An antibody Fv against an EfeO-type cupredoxin-like protein

The starting design was a 230-residue antibody Fv, modelled with its heavy and light chains lying across the strands and loops of an EfeO-type cupredoxin-like domain-containing protein from Pseudomonadota. All structures and binding effects described here were computed, not measured.

Target sequence: MKKFLLLPLLLSASLPALADTPTFEITIKDHQFNPAHLEIPAHQQVKLVVKNLDDTAEEFEGEDFHAEKVVAGNSQITVLVGPFGPGEFEFFGEFHEDTAQGSLIVK

Starting design: VH: QITLKESGPTLVKPTQTLTLTCTFSGFSLSTKGVIYSWIRQPPGKALEWLASIFSSDRTKNNPSLKSRLTVTKDTSKNQVVLTMTNMDPVDTATYYCARTRAPGRDLTGMDVWGQGTLVTVSS VL: DIQMTQSPSSLSTSVGDRVTITCRASQGINNFLAWYQQKPGKAPKLLIYAASKLQSGVASRFSGSGSGTDFTFTISSLQPEDVATYFCQQIQERPWTFGQGTKLEIK

A model of the two together, with the target as the first chain:
Amino acid sequence: MKKFLLLPLLLSASLPALADTPTFEITIKDHQFNPAHLEIPAHQQVKLVVKNLDDTAEEFEGEDFHAEKVVAGNSQITVLVGPFGPGEFEFFGEFHEDTAQGSLIVK
Amino acid sequence: QITLKESGPTLVKPTQTLTLTCTFSGFSLSTKGVIYSWIRQPPGKALEWLASIFSSDRTKNNPSLKSRLTVTKDTSKNQVVLTMTNMDPVDTATYYCARTRAPGRDLTGMDVWGQGTLVTVSS
Amino acid sequence: DIQMTQSPSSLSTSVGDRVTITCRASQGINNFLAWYQQKPGKAPKLLIYAASKLQSGVASRFSGSGSGTDFTFTISSLQPEDVATYFCQQIQERPWTFGQGTKLEIK
Repeated sequence: MKKFLLLPLLLSASLPALADTPTFEITIKDHQFNPAHLEIPAHQQVKLVVKNLDDTAEEFEGEDFHAEKVVAGNSQITVLVGPFGPGEFEFFGEFHEDTAQGSLIVK
Repeated sequence: QITLKESGPTLVKPTQTLTLTCTFSGFSLSTKGVIYSWIRQPPGKALEWLASIFSSDRTKNNPSLKSRLTVTKDTSKNQVVLTMTNMDPVDTATYYCARTRAPGRDLTGMDVWGQGTLVTVSS
Repeated sequence: DIQMTQSPSSLSTSVGDRVTITCRASQGINNFLAWYQQKPGKAPKLLIYAASKLQSGVASRFSGSGSGTDFTFTISSLQPEDVATYFCQQIQERPWTFGQGTKLEIK
């Protein structure tokens, strides 16, 4: 008696087409963030463009979303954030922490 | 003239705690836009960043050593202090303190270094 | 962590020769790269910062170029006093990391 060997069919699920990543802008001027409180959508990755309009370097820092990047004066950086559930996530400028403060409001 | 000088023990036994002091001359630790760092170099090996303290007193530690490192700053004494717990022979290295500035659009890298102090951890 | 890979690990050449040392970052670091010289028993000395800016008091035969991941350090005409080990370092994000060094010798 020969046993029928049923080989399991491996179904390769194709990845869904990637949706466009929403892009949000934060500016630094006079060592302050604008907007200081930025709303972003929950449960999807977003791209933050941090533009430094000051003449001096700054470090954009958000520990809860693992950002620790230096941005040169009159330059910009891009930071990928999330996906996260709803909440508020602080960020600050490491070289001007007393004035450069803000948060991401995830809704 | 700006100078940095490391001081502390040169011989430490395994499991002991190392305390190193960096003394600054020629500028104030209250200066904004300055980062003070500890770096080590094992004999014949690459430099390794250990920790930094900012003008705000916020500190950042190398994740590989995070729980072993404490950095403090005493502005009145112009001193930055590194404490490193549970020393091991692999921690034998020359320890440096250094300064990084943001005087304009770009960070300077580490523009002033101490002379370094060799710390030997005997087995 | 961002790994910094230098090439070559050692170099032996003649006085007056052009010297080229390369450094590659495992991910983009914009222009946040520094070059150091270290002589035996001495602390490192900053030569180049922001990939291409010459530190004050540093001889003009030293130069740097590059951005992103690929960086080059050049000595236009090697002098006897340039015998040293040379290191790159990234300061885009922590942990700040160094290349393994290039030992430069005179034939």

Residues are numbered sequentially along each chain, not by an antibody scheme. Heavy R58, heavy K60 and light R94 faced an acidic patch formed by target E59, E61, E63, E68, E94 and E97. Heavy I35, F54, A102 and L107 gathered around target F95, while light F32 covered target V70, V71 and A72. Heavy G104, heavy R105 and light Q92 added main-chain hydrogen bonds. Each variant was built on the best design so far, called the template.

Light I91W placed the variant below the template in predicted binding. This CDR-L3 isoleucine had only grazed target V70, and with tryptophan no reliable pose was obtained. The indole may have been too large for the space, though the sparse contacts did not explain the loss.

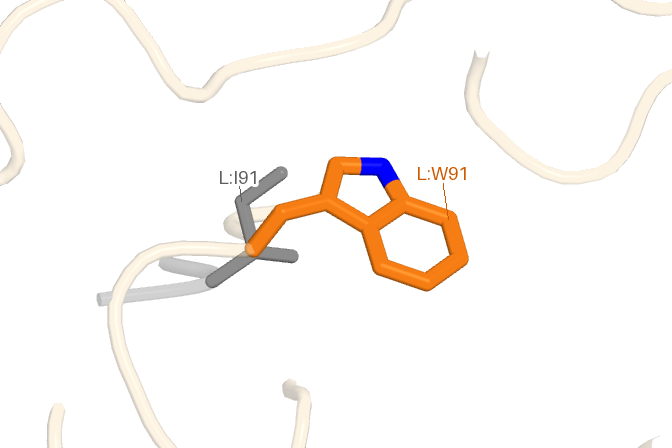
Light I91W, with the old side chain gray and the new one orange; target residues, blue in other close-ups, are too distant to be drawn. Here and below, any dashes link polar atoms that lie close in one sampled model; the text counts only contacts that most of the models share.

With heavy R58W, binding was expected to be poorer. The CDR-H2 arginine had rested against target F92 and E94 and formed salt bridges with E94 and E97. Tryptophan offered surface for packing but no charge, a plausible reason why the variant could not be placed with confidence.

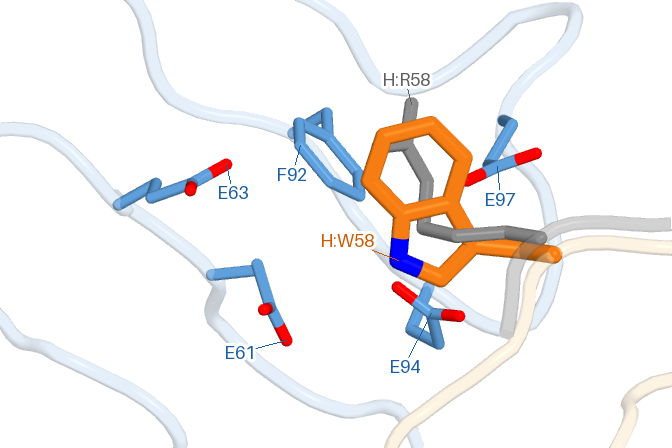
Heavy R58W with target E61, E63, F92, E94 and E97.

The pair heavy R105G + light F32Y was predicted to underperform the template. Heavy R105, in CDR-H3, had bonded to the backbone of target D55 and G73 and lain against G73, while light F32, in CDR-L1, had covered the nonpolar stretch from target V70 to A72. The new pose was uncertain. Glycine may have loosened the loop, or the tyrosine hydroxyl may have lacked a partner; the effects were not separated.

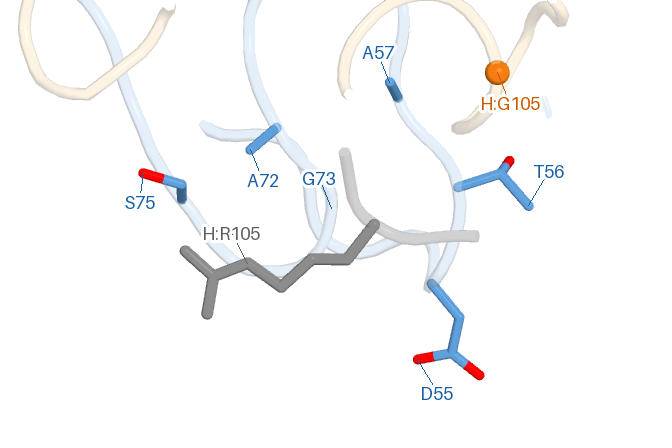
Heavy R105G laid onto the template's pose, near target D55, A57, A72 and G73.

Between heavy R105W and the template, the predicted advantage went to the template. No dependable arrangement replaced the arginine's contacts with target D55 and G73. Tryptophan has the same main-chain bonding groups, so the loss suggested that the side chain mattered too, through its shape or charge.

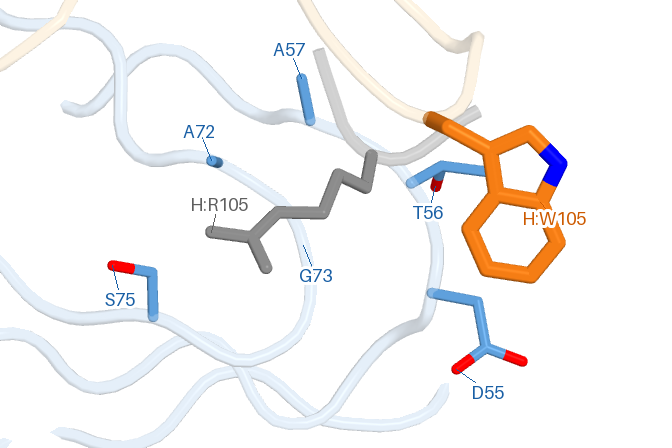
Heavy R105W laid onto the template's pose, beside target D55, T56, G73 and S75.

The modelled interface of heavy L107Y + light R94K was likely worse than the template's. Heavy L107 had spanned target V70 and F95, and light R94 had paired with target E59, E61 and E68; the variant's contacts could not be assigned. Tyrosine might have crowded a nonpolar gap, or lysine might have bridged the carboxylates less well than arginine's broad guanidinium group.

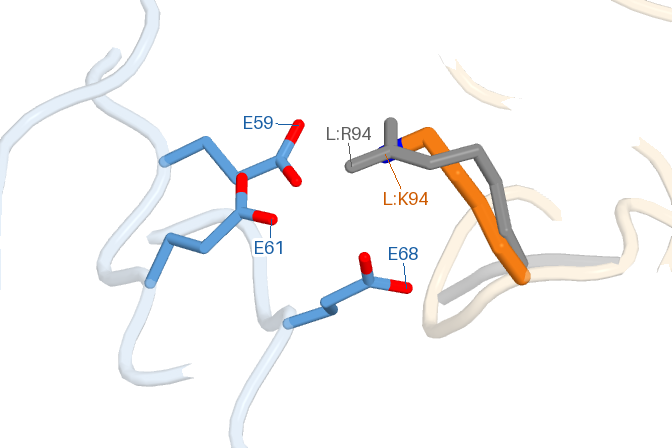
Light R94K laid onto the template's pose, with target E59, E61 and E68.

Heavy F54H fell below the template in computed binding. The CDR-H2 phenylalanine had leaned on target E94 and F95, whereas the histidine variant had no well-defined pose. A smaller, more polar ring was probably a poorer partner for target F95.

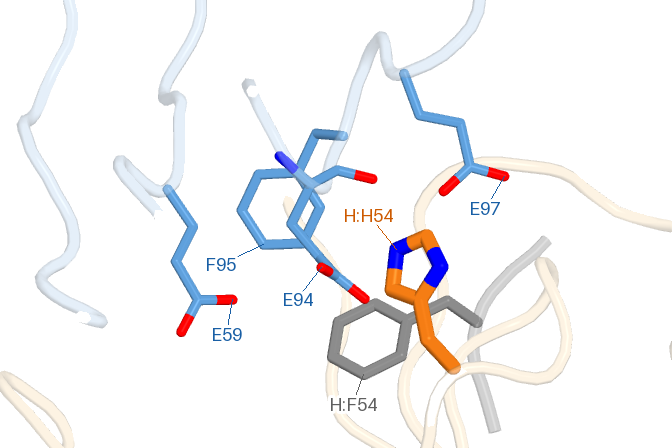
Heavy F54H with target E59, E94, F95 and E97.

With heavy I35Y + light Q92M, weaker binding was predicted. Heavy I35, in CDR-H1, had touched target F95, and light Q92 had bonded to the backbone of target V70 through both main chain and side chain. The variant's placement was unresolved. Methionine lacks the amide for that side-chain bond, and tyrosine may have been too bulky beside F95, so either swap could have been responsible.

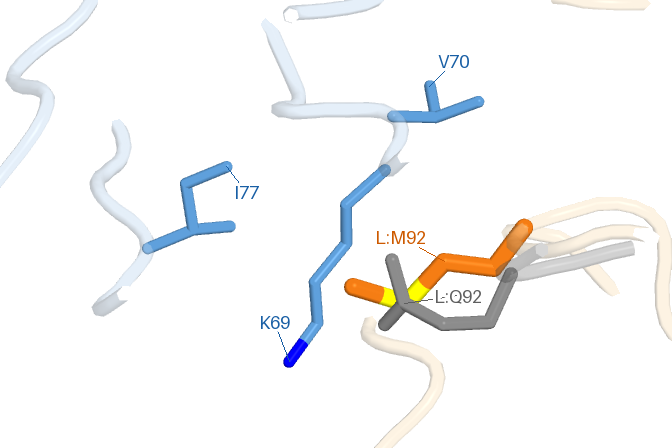
Light Q92M with target K69, V70 and I77.

Heavy F54H + light N30Q roughly matched the template in predicted binding and was not kept. Heavy H54 lay against target E94 and bonded to its backbone, but lost the packing on F95. Light N30 had only brushed target I77, whereas the longer glutamine bonded to the backbone of target V70. Light R94 also gained packing on target E68 and a salt bridge with E94. Since heavy F54H alone had fared worse, the glutamine appeared to compensate for it.

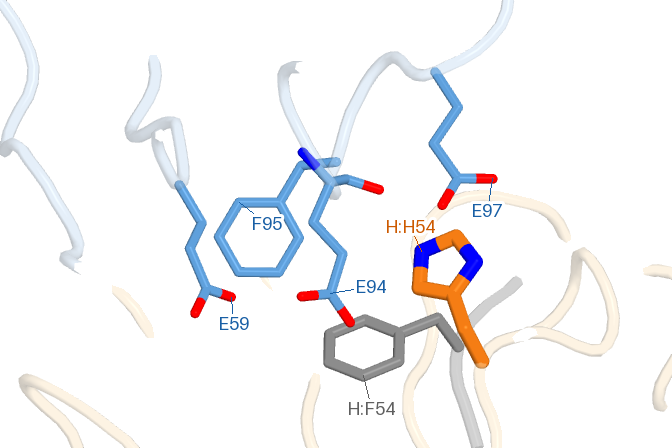
Heavy F54H in the paired variant, with target E59, E94, F95 and E97.

Heavy A102F + R105F, set against the template, was at a predicted disadvantage. Heavy A102 had fitted against target F95 and heavy R105 against target G73, and no trustworthy pose emerged with rings at these CDR-H3 positions. Crowding was a reasonable explanation, consistent with heavy R105W, but neither phenylalanine was tested alone.

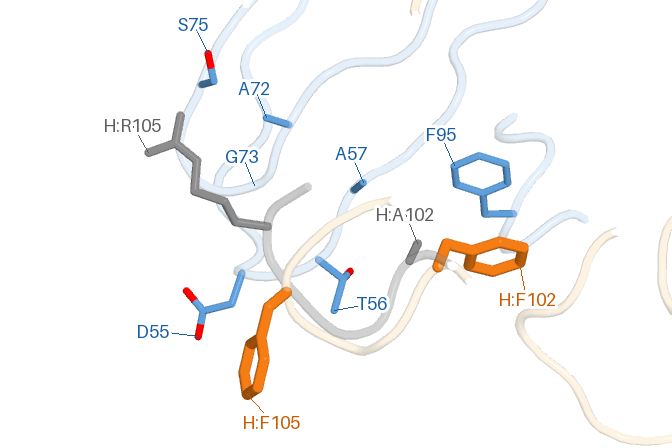
Heavy A102F + R105F near target D55, A57, G73 and F95.

For heavy K60D + light R94G, the computed interface was likely poorer than the template's. Heavy K60 had formed salt bridges with target E61, E63 and E68, and light R94 with target E59, E61 and E68. The swaps removed both positive charges and set a carboxylate opposite the acidic patch, which probably explained the lack of a settled pose.

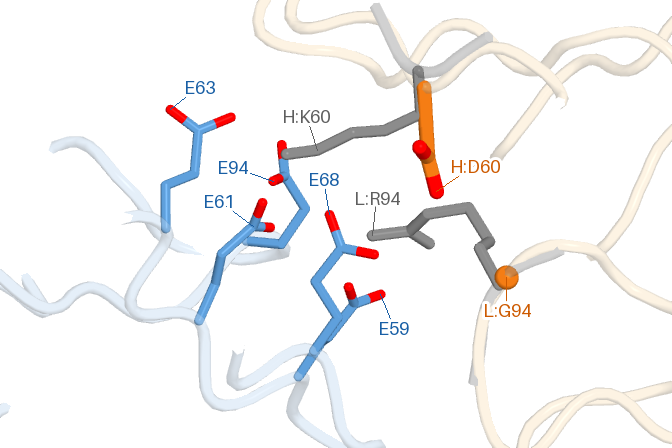
Heavy K60D + light R94G laid onto the template's pose, with target E59, E61, E63, E68 and E94.

Heavy D106Y rose above the template in predicted binding and replaced it. The CDR-H3 aspartate had scarcely reached target A72, whereas tyrosine packed against it. An aromatic face suits an alanine methyl group, and removing a negative charge near an acidic target may also have helped.

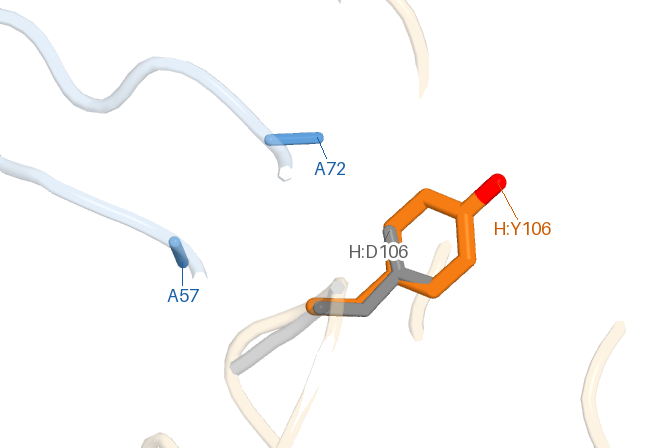
Heavy D106Y with target A57 and A72.

With heavy Y106V, binding was expected to be far poorer, and the tyrosine stayed. Its packing on target A72 gave way to an uncertain pose. Valine is also uncharged, so losing the aspartate's charge was apparently not enough: the position seemed to need the reach or flat surface of the ring.

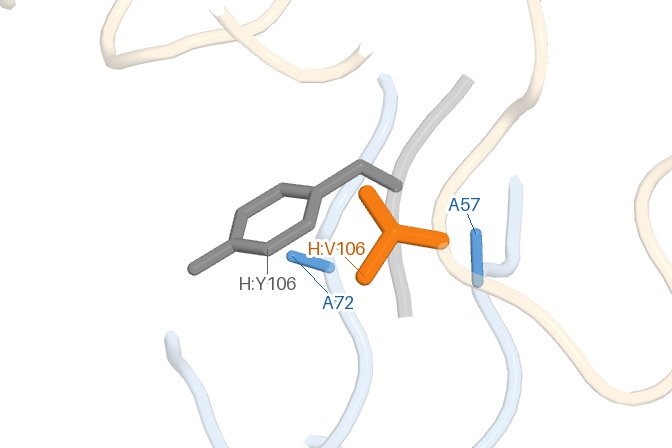
Heavy Y106V with target A57 and A72.

Heavy G33E + light N30Q was predicted to outperform the template by a wide margin, and both swaps were carried forward. Heavy G33, in CDR-H1, had made no lasting contact, while the glutamate hydrogen-bonded to target H96. Light Q30 exchanged the asparagine's glancing contact with target I77 for a bond to the backbone of target Q76, a different partner from its earlier one. Light E93 also gained a salt bridge with target K69. The longer side chains apparently reached unused polar groups, although the gain could not be divided between them.

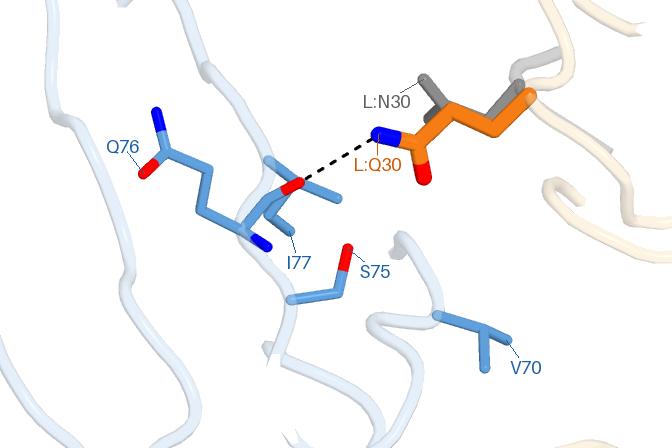
Light N30Q with target V70, S75, Q76 and I77.

Between heavy P103S + R105K and the template, the predicted advantage went to the variant, which became the template. Heavy S103, like the proline, only skimmed target T56. Heavy K105 kept the packing and main-chain bond at target G73 and added a side-chain bond to that backbone, but lost the bond to target D55. Light R94 regained its salt bridge with target E61. Unlike glycine or the aromatics, lysine preserved a long, flexible, positive side chain, and serine may have let the loop relax; neither contribution was isolated.

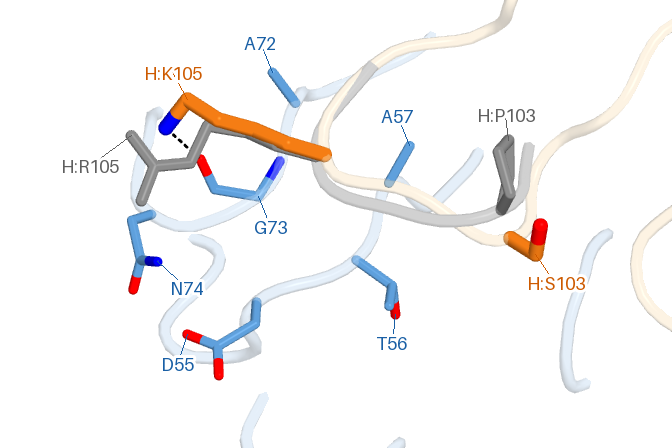
Heavy P103S + R105K near target D55, T56, G73 and N74.

The modelled interface of light A51T was about equal to the template's, and the alanine was retained. Neither residue at this CDR-L2 position held a steady contact with the target, so the added hydroxyl probably had little to act on.

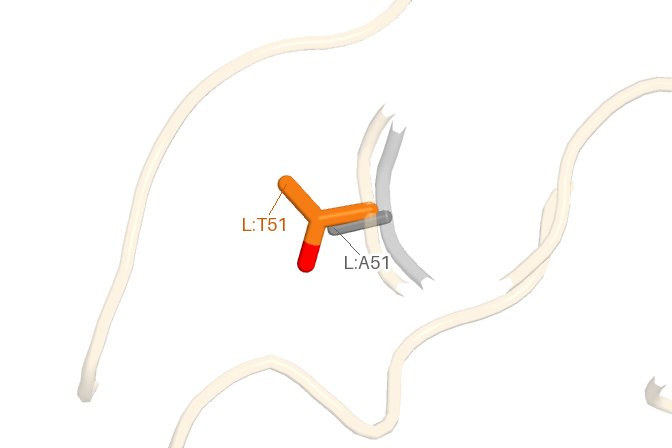
Light A51T, with no target residue near enough to be drawn.

Heavy F54Y + R101Q came out about level with the template in predicted binding and was not adopted. Heavy Y54 preserved the packing on target E94 and F95 and added a hydrogen bond to target E59, while heavy position 101 made no stable contact before or after. The new bond may merely have repaid the cost of shedding water, or the swaps may have offset each other.

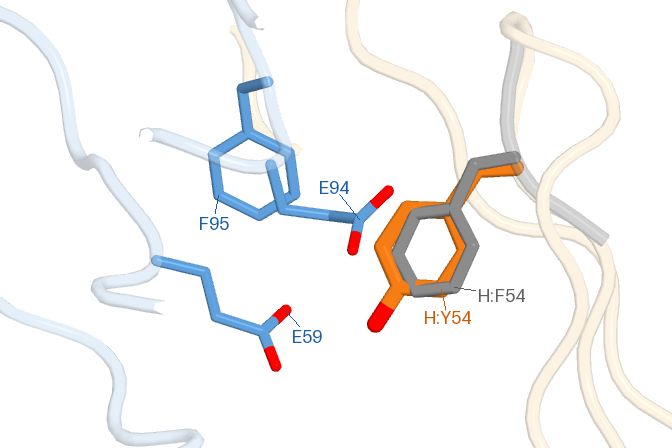
Heavy F54Y with target E59, E94 and F95.

The best design overall carried heavy G33E + P103S + R105K + D106Y and light N30Q. Its predicted binding was far better than the starting design's, and its interface was modelled with confidence.

Final design: VH: QITLKESGPTLVKPTQTLTLTCTFSGFSLSTKEVIYSWIRQPPGKALEWLASIFSSDRTKNNPSLKSRLTVTKDTSKNQVVLTMTNMDPVDTATYYCARTRASGKYLTGMDVWGQGTLVTVSS VL: DIQMTQSPSSLSTSVGDRVTITCRASQGIQNFLAWYQQKPGKAPKLLIYAASKLQSGVASRFSGSGSGTDFTFTISSLQPEDVATYFCQQIQERPWTFGQGTKLEIK

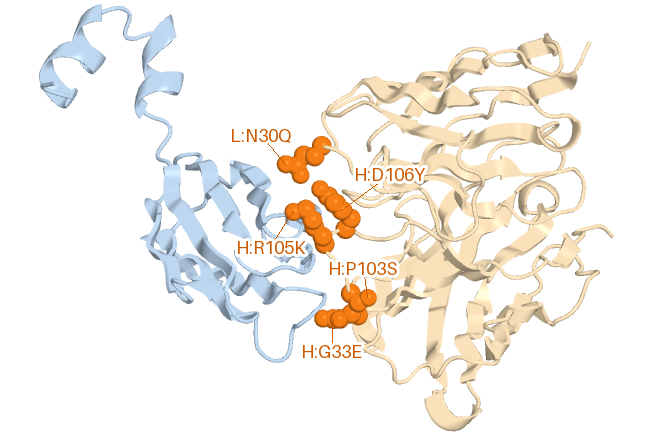
The final complex, with the target pale blue, the binder pale orange and side chains that differ from the start as orange spheres.

The predictions favored a binder that met the target's glutamates with positive side chains at heavy K60 and light R94. Arginine was also preferred to tryptophan at heavy 58, although in the final model it packed on target F92 and E94 without its earlier salt bridges. Nonpolar residues carried the rest of the core: heavy I35, F54, A102 and L107 around target F95, and light F32 over target V70 to A72. Heavy G104 and light Q92 held the backbone of target A57 and V70, respectively. Many of these positions were changed only in pairs, and heavy G104 never, so their individual needs remained inferences.

Around that core, the predictions favored an aromatic ring at heavy 106 against target A72 and a flexible, positive residue at heavy 105 beside target G73, best as lysine together with heavy S103. They also favored the combination of glutamate at heavy 33, bonding to target H96, and glutamine at light 30, reaching the target backbone. Heavy 54 appeared to accept tyrosine more readily than histidine. The changes to avoid were stripping or reversing charge opposite the acidic patch, replacing the ring at heavy 106 with a short branched residue, and putting bulky aromatics at light 91, heavy 58 or heavy 105.